# Reading a minibinder's interface with a DSBA-like protein

A tryptophan, lodged between two cysteines in the sequence, was the most distinctive residue of this site. It belonged to our target, a DSBA-like thioredoxin domain-containing protein from Gammaproteobacteria.

The target sequence: MVKVHYFYDPMCGWCYGATSLVEVLAAHPDIDITMHAGGMIERRPMNDSFKAMAREHDAHIAAMTGQVFSQAYKARLGSEQSIILDSLVTSQAVATMQQRYGLGIDMLKAVQHAHFYLALDVSVQKVLTEIANQLLPTSQNIELFSNAVDIKQHITQSHDLMNQWMVQGFPTFIIEHQGLEHRIEHNRYYNNTTMWQAHLDQIIHQIHERNVDAQIYNDID

The starting minibinder, with 66 residues: SSHQYFYLFPDARDLRDFFLRRIRRALEEGDGGDVAEAIREILEQYREVLREYREFMREVRDGRRR

Computed backbone of the complex, before any changes:
């Protein structure tokens, strides 16, 4: 069992584009995912300059990954409608669902779908609570933001790891085993989950080969 | 807090590549008259967004999160 550290932000378009890569990681029997929210954006409206950039860059992400940015979302980017970005409240929802139910990946995907596809305002706690309720086996009315994860502390811990491992953006995948870490270069695999799976298996195999070699060396001494 | 609109870009490499593609498009579609001004505007936007990215990374290094 190896640990993969996933550095992400719910508002990041490339993290949305990476959904299929994250799904392979989550389903992998030899991988334990740890999620680290980066806290890129304190709550704010998206200005017109960034709306224009987002429209152009989202088209590039879609071409590279096959991910779908809906016509409803693209229409919001082309309009004067306010689009509120909030990495803290969205990450708090994701981290809380992970802590309480182990549904952090599912919650992240649902929040991204709500924002980039359903064109919903995910900065609103009621919207996030409704999303979380839909992920549970029975329609439950949970209090998602009552005793929620301390998101500022969570982000501080993420930043400590980002400094330690020189993480400079999102998404970033770092595989860790026995205090050794390796960045998984994911960019080549955005539209090829078969090759992504094979790459992950190769890295895990190399980790096991290194452990065998280290045991042999220590036994000689 | 600062104006941190590093919304779209996974790292500085993707940020650079995005703006290089915009410059290439301006060169290819330009009719000569205003190409230099279009490129200057693209570079000004690039510097602004890069400044926001660097500010976020400085906050990461300093550990000053609220």
């Amino acid at each position: 069992m190896v640990k993969v550290h996933y550095f992400y932000d719910p508002m990041c378009g490339w993290c949305y584009g990476a959904t299929s890569l994250v799904e392979v990681l989550a389903a992998h029997p030899d991988i334990d995912i740890t999620m680290h929210a980066g806290g890129m954006i304190e709550r704010r409206p998206m200005n017109d300059s960034f709306k224009a950039m987002a429209r152009e860059h989202d088209a590039h992400i879609a071409a590279m990954t096959g991910q779908v940015f809906s016509q409803a979302y693209k229409a919001r980017l082309g309009s004067e409608q306010s689009i509120i970005l909030d990495s803290l409240v969205t990450s708090q929802a994701v981290a809380t669902m992970q802590q309480r139910y182990g549904l952090g990946i599912d919650m992240l995907k649902a929040v991204q779908h709500a924002h980039f596809y359903l064109a919903l305002d995910v900065s609103v706690q009621k919207v996030l609570t409704e999303i979380a309720n839909q992920l549970l086996p029975t329609s439950q009315n949970i209090e998602l933001f009552s005793n929620a994860v301390d998101i500022k502390q969570h982000i501080t811990q993420s930043h400590d790891l980002m400094n330690q491992w020189m993480v400079q953006g999102f998404p970033t995948f770092i595989i860790e085993h026995q205090g050794l870490e390796h960045r998984i270069e994911h960019n080549r695999y955005y539209n090829n989950t078969t090759m992504w799976q094979a790459h992950l298996d190769q890295i895990i195999h190399q980790i096991h080969e290194r452990n065998v070699d280290a045991q042999i060396y220590n036994d000689i001494d | 807090s600062s104006h941190q609109y590093f919304y779209l870009f996974p790292d500085a490499r993707d940020l650079r590549d995005f703006f290089l593609r915009r410059i290439r498009r301006a060169l290819e579609e330009g009719d000569g008259g205003d190409v230099a001004e279009a490129i200057r505007e693209i570079l000004e936007q690039y510097r602004e967004v890069l400044r926001e990215y660097r500010e976020f990374m400085r906050e990461v290094r300093d550990g000053r999160r609220r």

Every structure and binding outcome here came from computation, not experiment.

That tryptophan was the target's W14. The binder's three helices and connecting loops met it along with a hydrophobic surface around M40, F50 and M53, and a helix carrying E56, H57 and H60. Each variant added one mutation to the baseline, the best design up to that point.

## 1. Binder S2Q

With S2Q, computed binding stayed about level, and the baseline stood. Serine, in the binder's opening loop, had hydrogen-bonded through its backbone to the target's R44. Glutamine made no lasting contact, so that bond seemed dispensable.

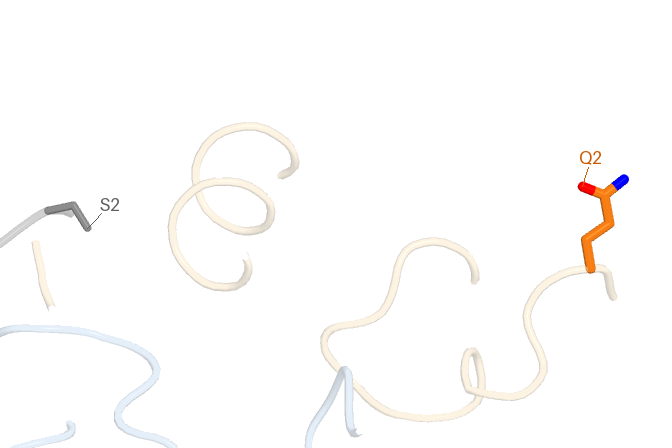
S2Q, with the old binder overlaid on the new pose, the old side chain gray and the new one orange; target residues, blue in these close-ups, are too distant to appear. Here and below, any dashes link polar atoms that lie close in one sampled model; the discussion ignores those that don't recur across predictions.

## 2. Binder H3Q

Next door, H3Q had essentially no predicted effect and was left behind. Histidine had no stable hold on the target, and glutamine only grazed its I41 and R44.

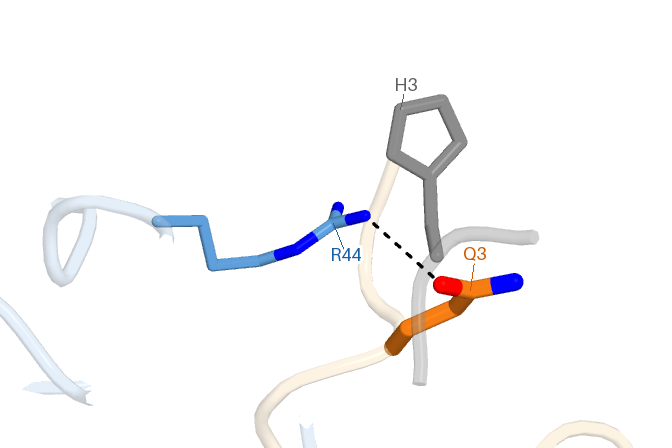
H3Q beside the target's R44.

## 3. Binder Y7A

Y7A, in the first helix, was predicted to bind better and became the baseline. Tyrosine had rested against the target's M11, I41 and L85, whereas alanine met its F50. Elsewhere, the binder's P10 gained contact with the target's F170, and the binder's F56 with the target's G39.

Why might a smaller side chain help? Perhaps the rigid ring and its hydroxyl had fitted this hydrophobic patch awkwardly, and removing them let the binder settle.

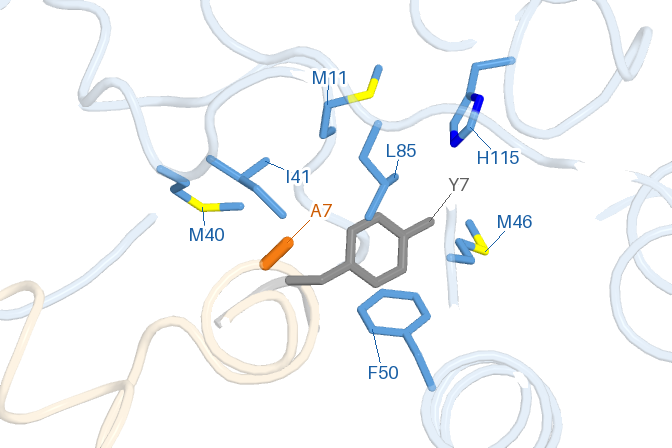
Y7A among the target's M11, M40, I41, M46, F50, L85 and H115.

## 4. Binder R25N

The modelled interaction was about as strong after R25N, which was not kept. Arginine, in the second helix, had formed a salt bridge with the target's E56, and the shorter, neutral asparagine lost touch. The binder's R22 also paired with that glutamate, which may have made R25 redundant.

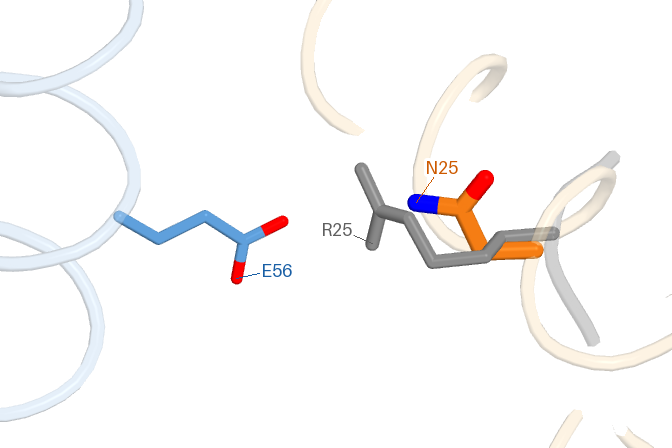
R25N with the target's E56.

## 5. Binder P10Q

Computed binding went up with P10Q, and this variant, still carrying Y7A, became the baseline. Proline, in the loop after the first helix, had leaned on the target's M40 and F170, with a backbone-to-backbone hydrogen bond to F170. Glutamine preserved that bond, lay against the target's W14, P171 and Y190, and hydrogen-bonded to its H186, N187 and Y190.

Glutamine's amide can both donate and accept hydrogen bonds, so it probably satisfied polar groups that proline could not. The first helix also gained backbone bonds, from binder A7 to target G13 and from binder L8 to target W14.

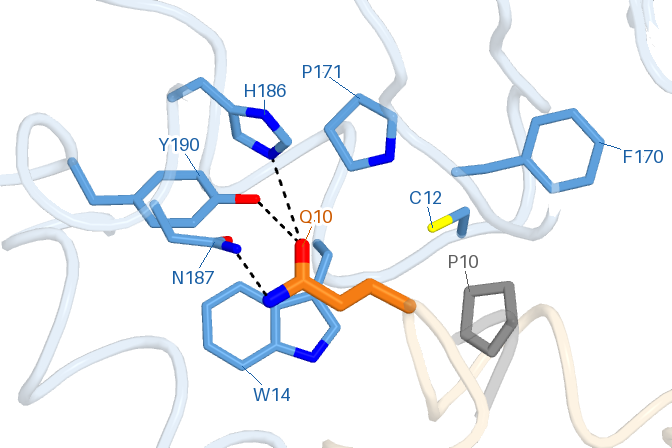
P10Q amid the target's C12, W14, F170, P171, H186, N187 and Y190.

## 6. Binder A38K

A38K left the design about as likely to bind, by the model, and the baseline held. Neither alanine nor lysine at this third-helix position engaged the target, so the new charge had no partner there.

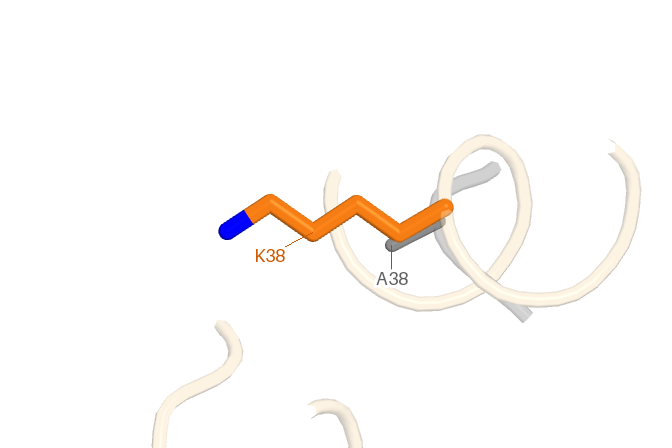
A38K, with no target residue near enough to draw.

## 7. Binder A7L

For A7L, the predicted effect was neutral, so alanine stayed. Alanine had touched the target's M11 and made the backbone bond to its G13. Leucine lost that bond but reached the target's M11, C12, M40, F50 and L85.

Extra packing may have offset the lost bond. There was evidently room here for more than a methyl group, suggesting that tyrosine's drawback had been its particular shape or polarity.

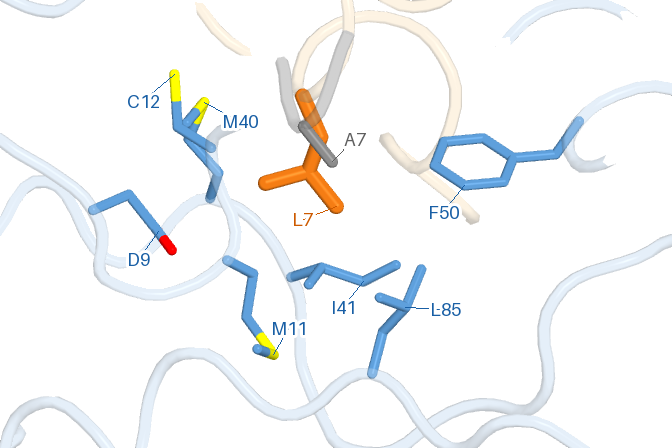
A7L among the target's D9, M11, C12, M40, I41, F50 and L85.

## 8. Binder F9L

F9L was predicted to bind worse and was set aside. Both side chains, in the loop after the first helix, rested on the target's H57, so the contact alone did not explain the drop. A flat aromatic ring may suit histidine better than a branched chain does, or may better support the loop.

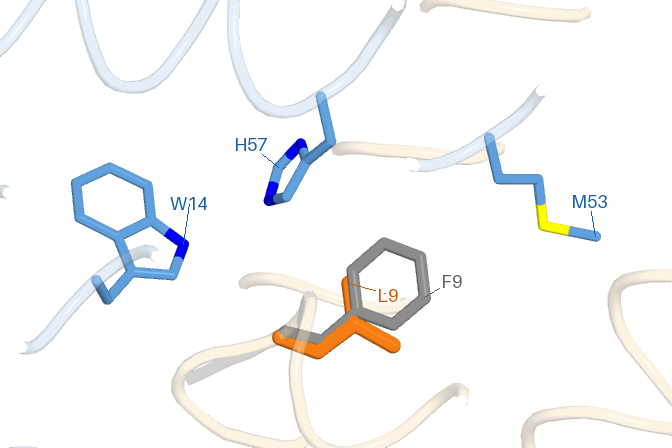
F9L near the target's W14, M53 and H57.

## 9. Binder F9D

With F9D, computed binding fell sharply, and phenylalanine remained in the baseline. The model could no longer place the binder reliably, leaving no contacts to compare with the ring's packing on the target's H57. Aspartate lacks both the ring and leucine's hydrophobic bulk, and its charge was plausibly costly to bury.

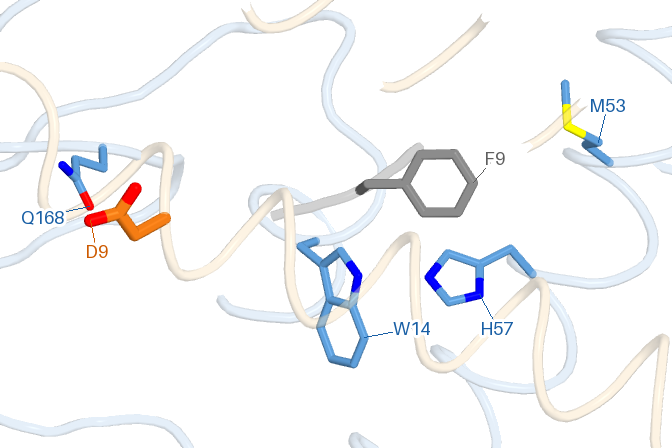
F9D overlaid on the earlier design's pose, with the target's W14, M53, H57 and Q168.

## 10. Binder D14P

The modelled interaction became much weaker with D14P, which was discarded. This aspartate, in the second helix, had nestled against the target's W14 and H57 and hydrogen-bonded to both. Proline held neither.

A carboxylate is well suited to accepting hydrogen bonds from those rings' NH groups, and losing it probably mattered. Proline may also have disturbed the helix, and this variant could not separate the two effects.

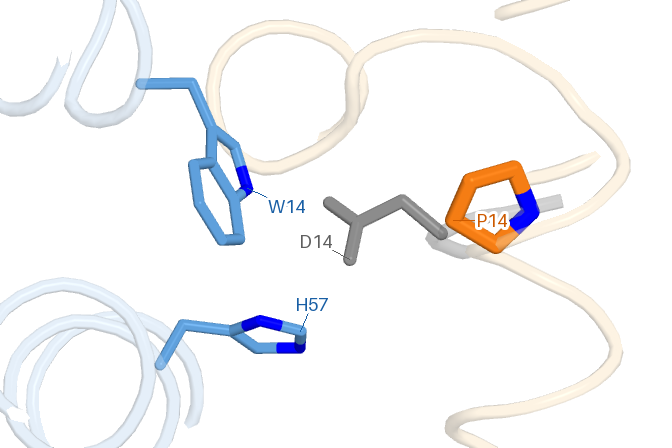
D14P with the target's W14 and H57.

## 11. Binder S1D

S1D made little difference to computed binding and was not adopted. At the binder's very tip, serine had brushed the target's M40 and E42, while aspartate brushed only E42. So glancing an encounter probably kept the like charges from mattering.

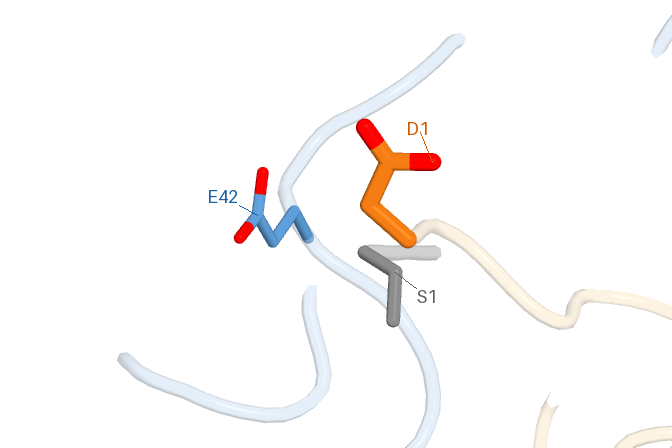
S1D beside the target's E42.

## 12. Binder A36R

The A36R variant was predicted to bind about as well as the baseline, which stayed in place. This third-helix position made no sustained contact with the target, either as alanine or as the much longer arginine.

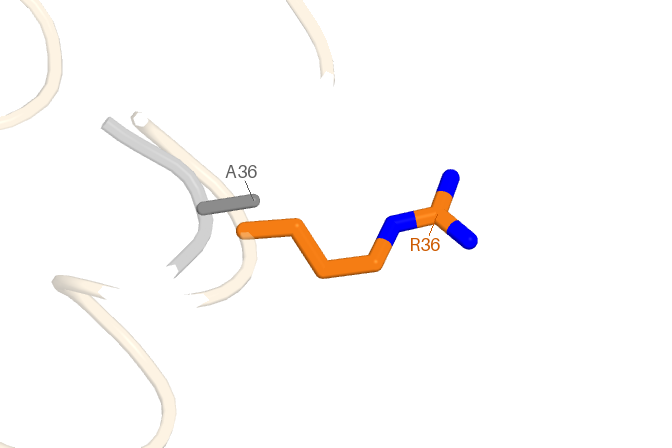
A36R, with no target residue close enough to show.

## 13. Binder F18L

F18L made the design less likely to bind, by the model, and was dropped. From the second helix, phenylalanine had spanned the target's M53, E56 and H57. Leucine reached only H57. The broad ring seemed to cover a stretch of target helix that a smaller hydrophobic group could not.

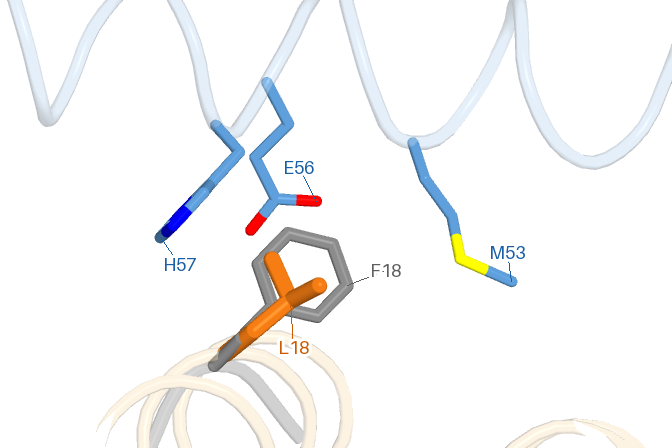
F18L against the target's M53, E56 and H57.

## 14. Binder S2Q

Tried on the baseline carrying Y7A and P10Q, S2Q again left computed binding roughly unchanged and was not retained. Serine had by now been hydrogen-bonding to the backbone of the target's E42, and glutamine lay against the target's R44 instead. Apparently one peripheral contact served as well as another.

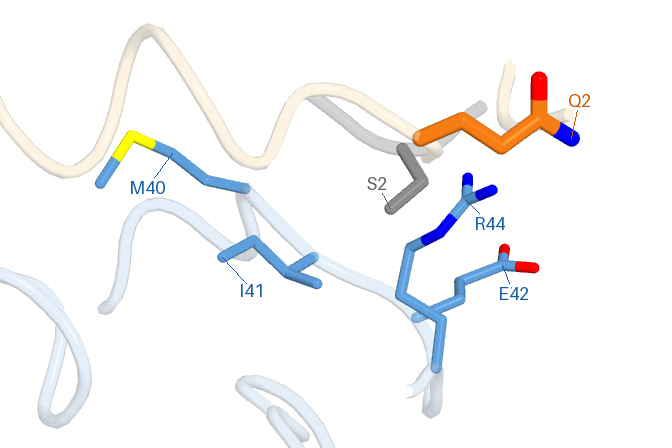
S2Q near the target's M40, I41, E42 and R44.

## 15. Binder S2E

The predicted effect of S2E was negligible, and serine stayed. The bond to the target's E42 gave way to one between glutamate's backbone and the target's R44. Despite their opposite charges, glutamate and that arginine formed no salt bridge.

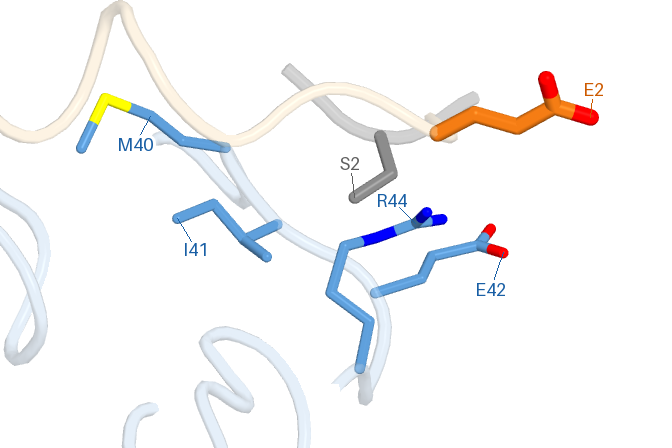
S2E near the target's M40, I41, E42 and R44.

## 16. Binder F19S

After F19S, the modelled interaction kept much the same strength, and the baseline was unchanged. This second-helix phenylalanine had only skimmed the target's M53, and serine lost even that. Unlike its neighbour F18, it seemed to offer the target little.

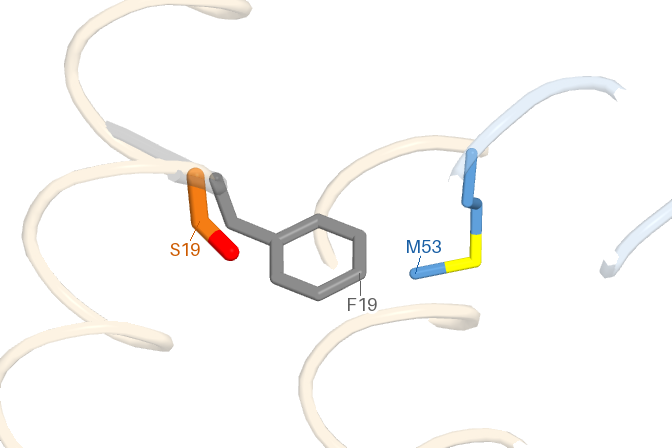
F19S with the target's M53.

## 17. Binder Q45E

Computed binding held about steady with Q45E, which was not carried forward. Glutamine, in the third helix, had hydrogen-bonded to the target's S49 and touched its M53. Glutamate gave up the packing but kept the bond, consistent with either side chain's ability to accept one from serine.

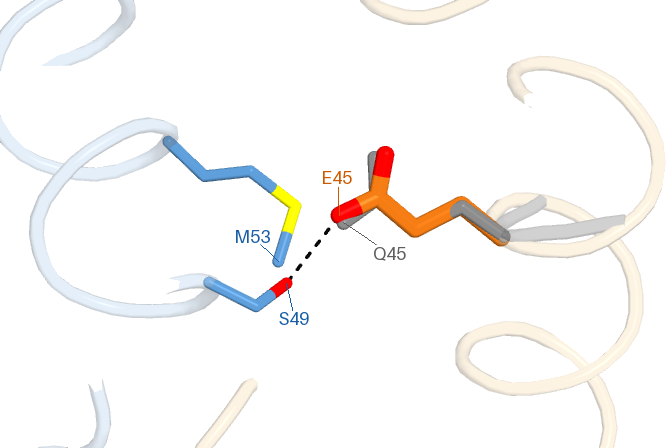
Q45E with the target's S49 and M53.

## What this target wanted

The best design overall combined Y7A and P10Q. It was predicted to bind far better than the starting design, with a confidently modelled interface.

The final sequence: SSHQYFALFQDARDLRDFFLRRIRRALEEGDGGDVAEAIREILEQYREVLREYREFMREVRDGRRR

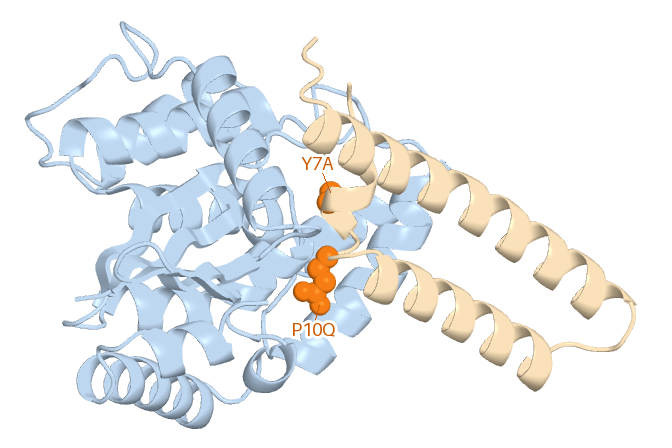
The whole final complex, with the target pale blue, the binder pale orange and the side chains changed from the start as orange spheres.

The predictions favored a binder gathered around the target's W14 and H57. That meant glutamine at binder position 10, reaching the target's H186, N187 and Y190, and aspartate at binder position 14, bonding to W14 and H57. They favored phenylalanine at binder positions 9 and 18, against the target's H57 and its helix, and a nonaromatic hydrophobic residue, alanine or leucine, at binder position 7.

The binder's Y5, F6, L8 and F56 supplied further packing across the target's M40, F50, M53 and F170, though these positions were never varied. Binder positions 1, 2, 3, 19, 25, 36, 38 and 45 tolerated the mutations tried without a predicted gain.

By the model, the choices to avoid in the binder were tyrosine at 7, proline at 10, leucine at 9 or 18 and, above all, aspartate at 9 or proline at 14.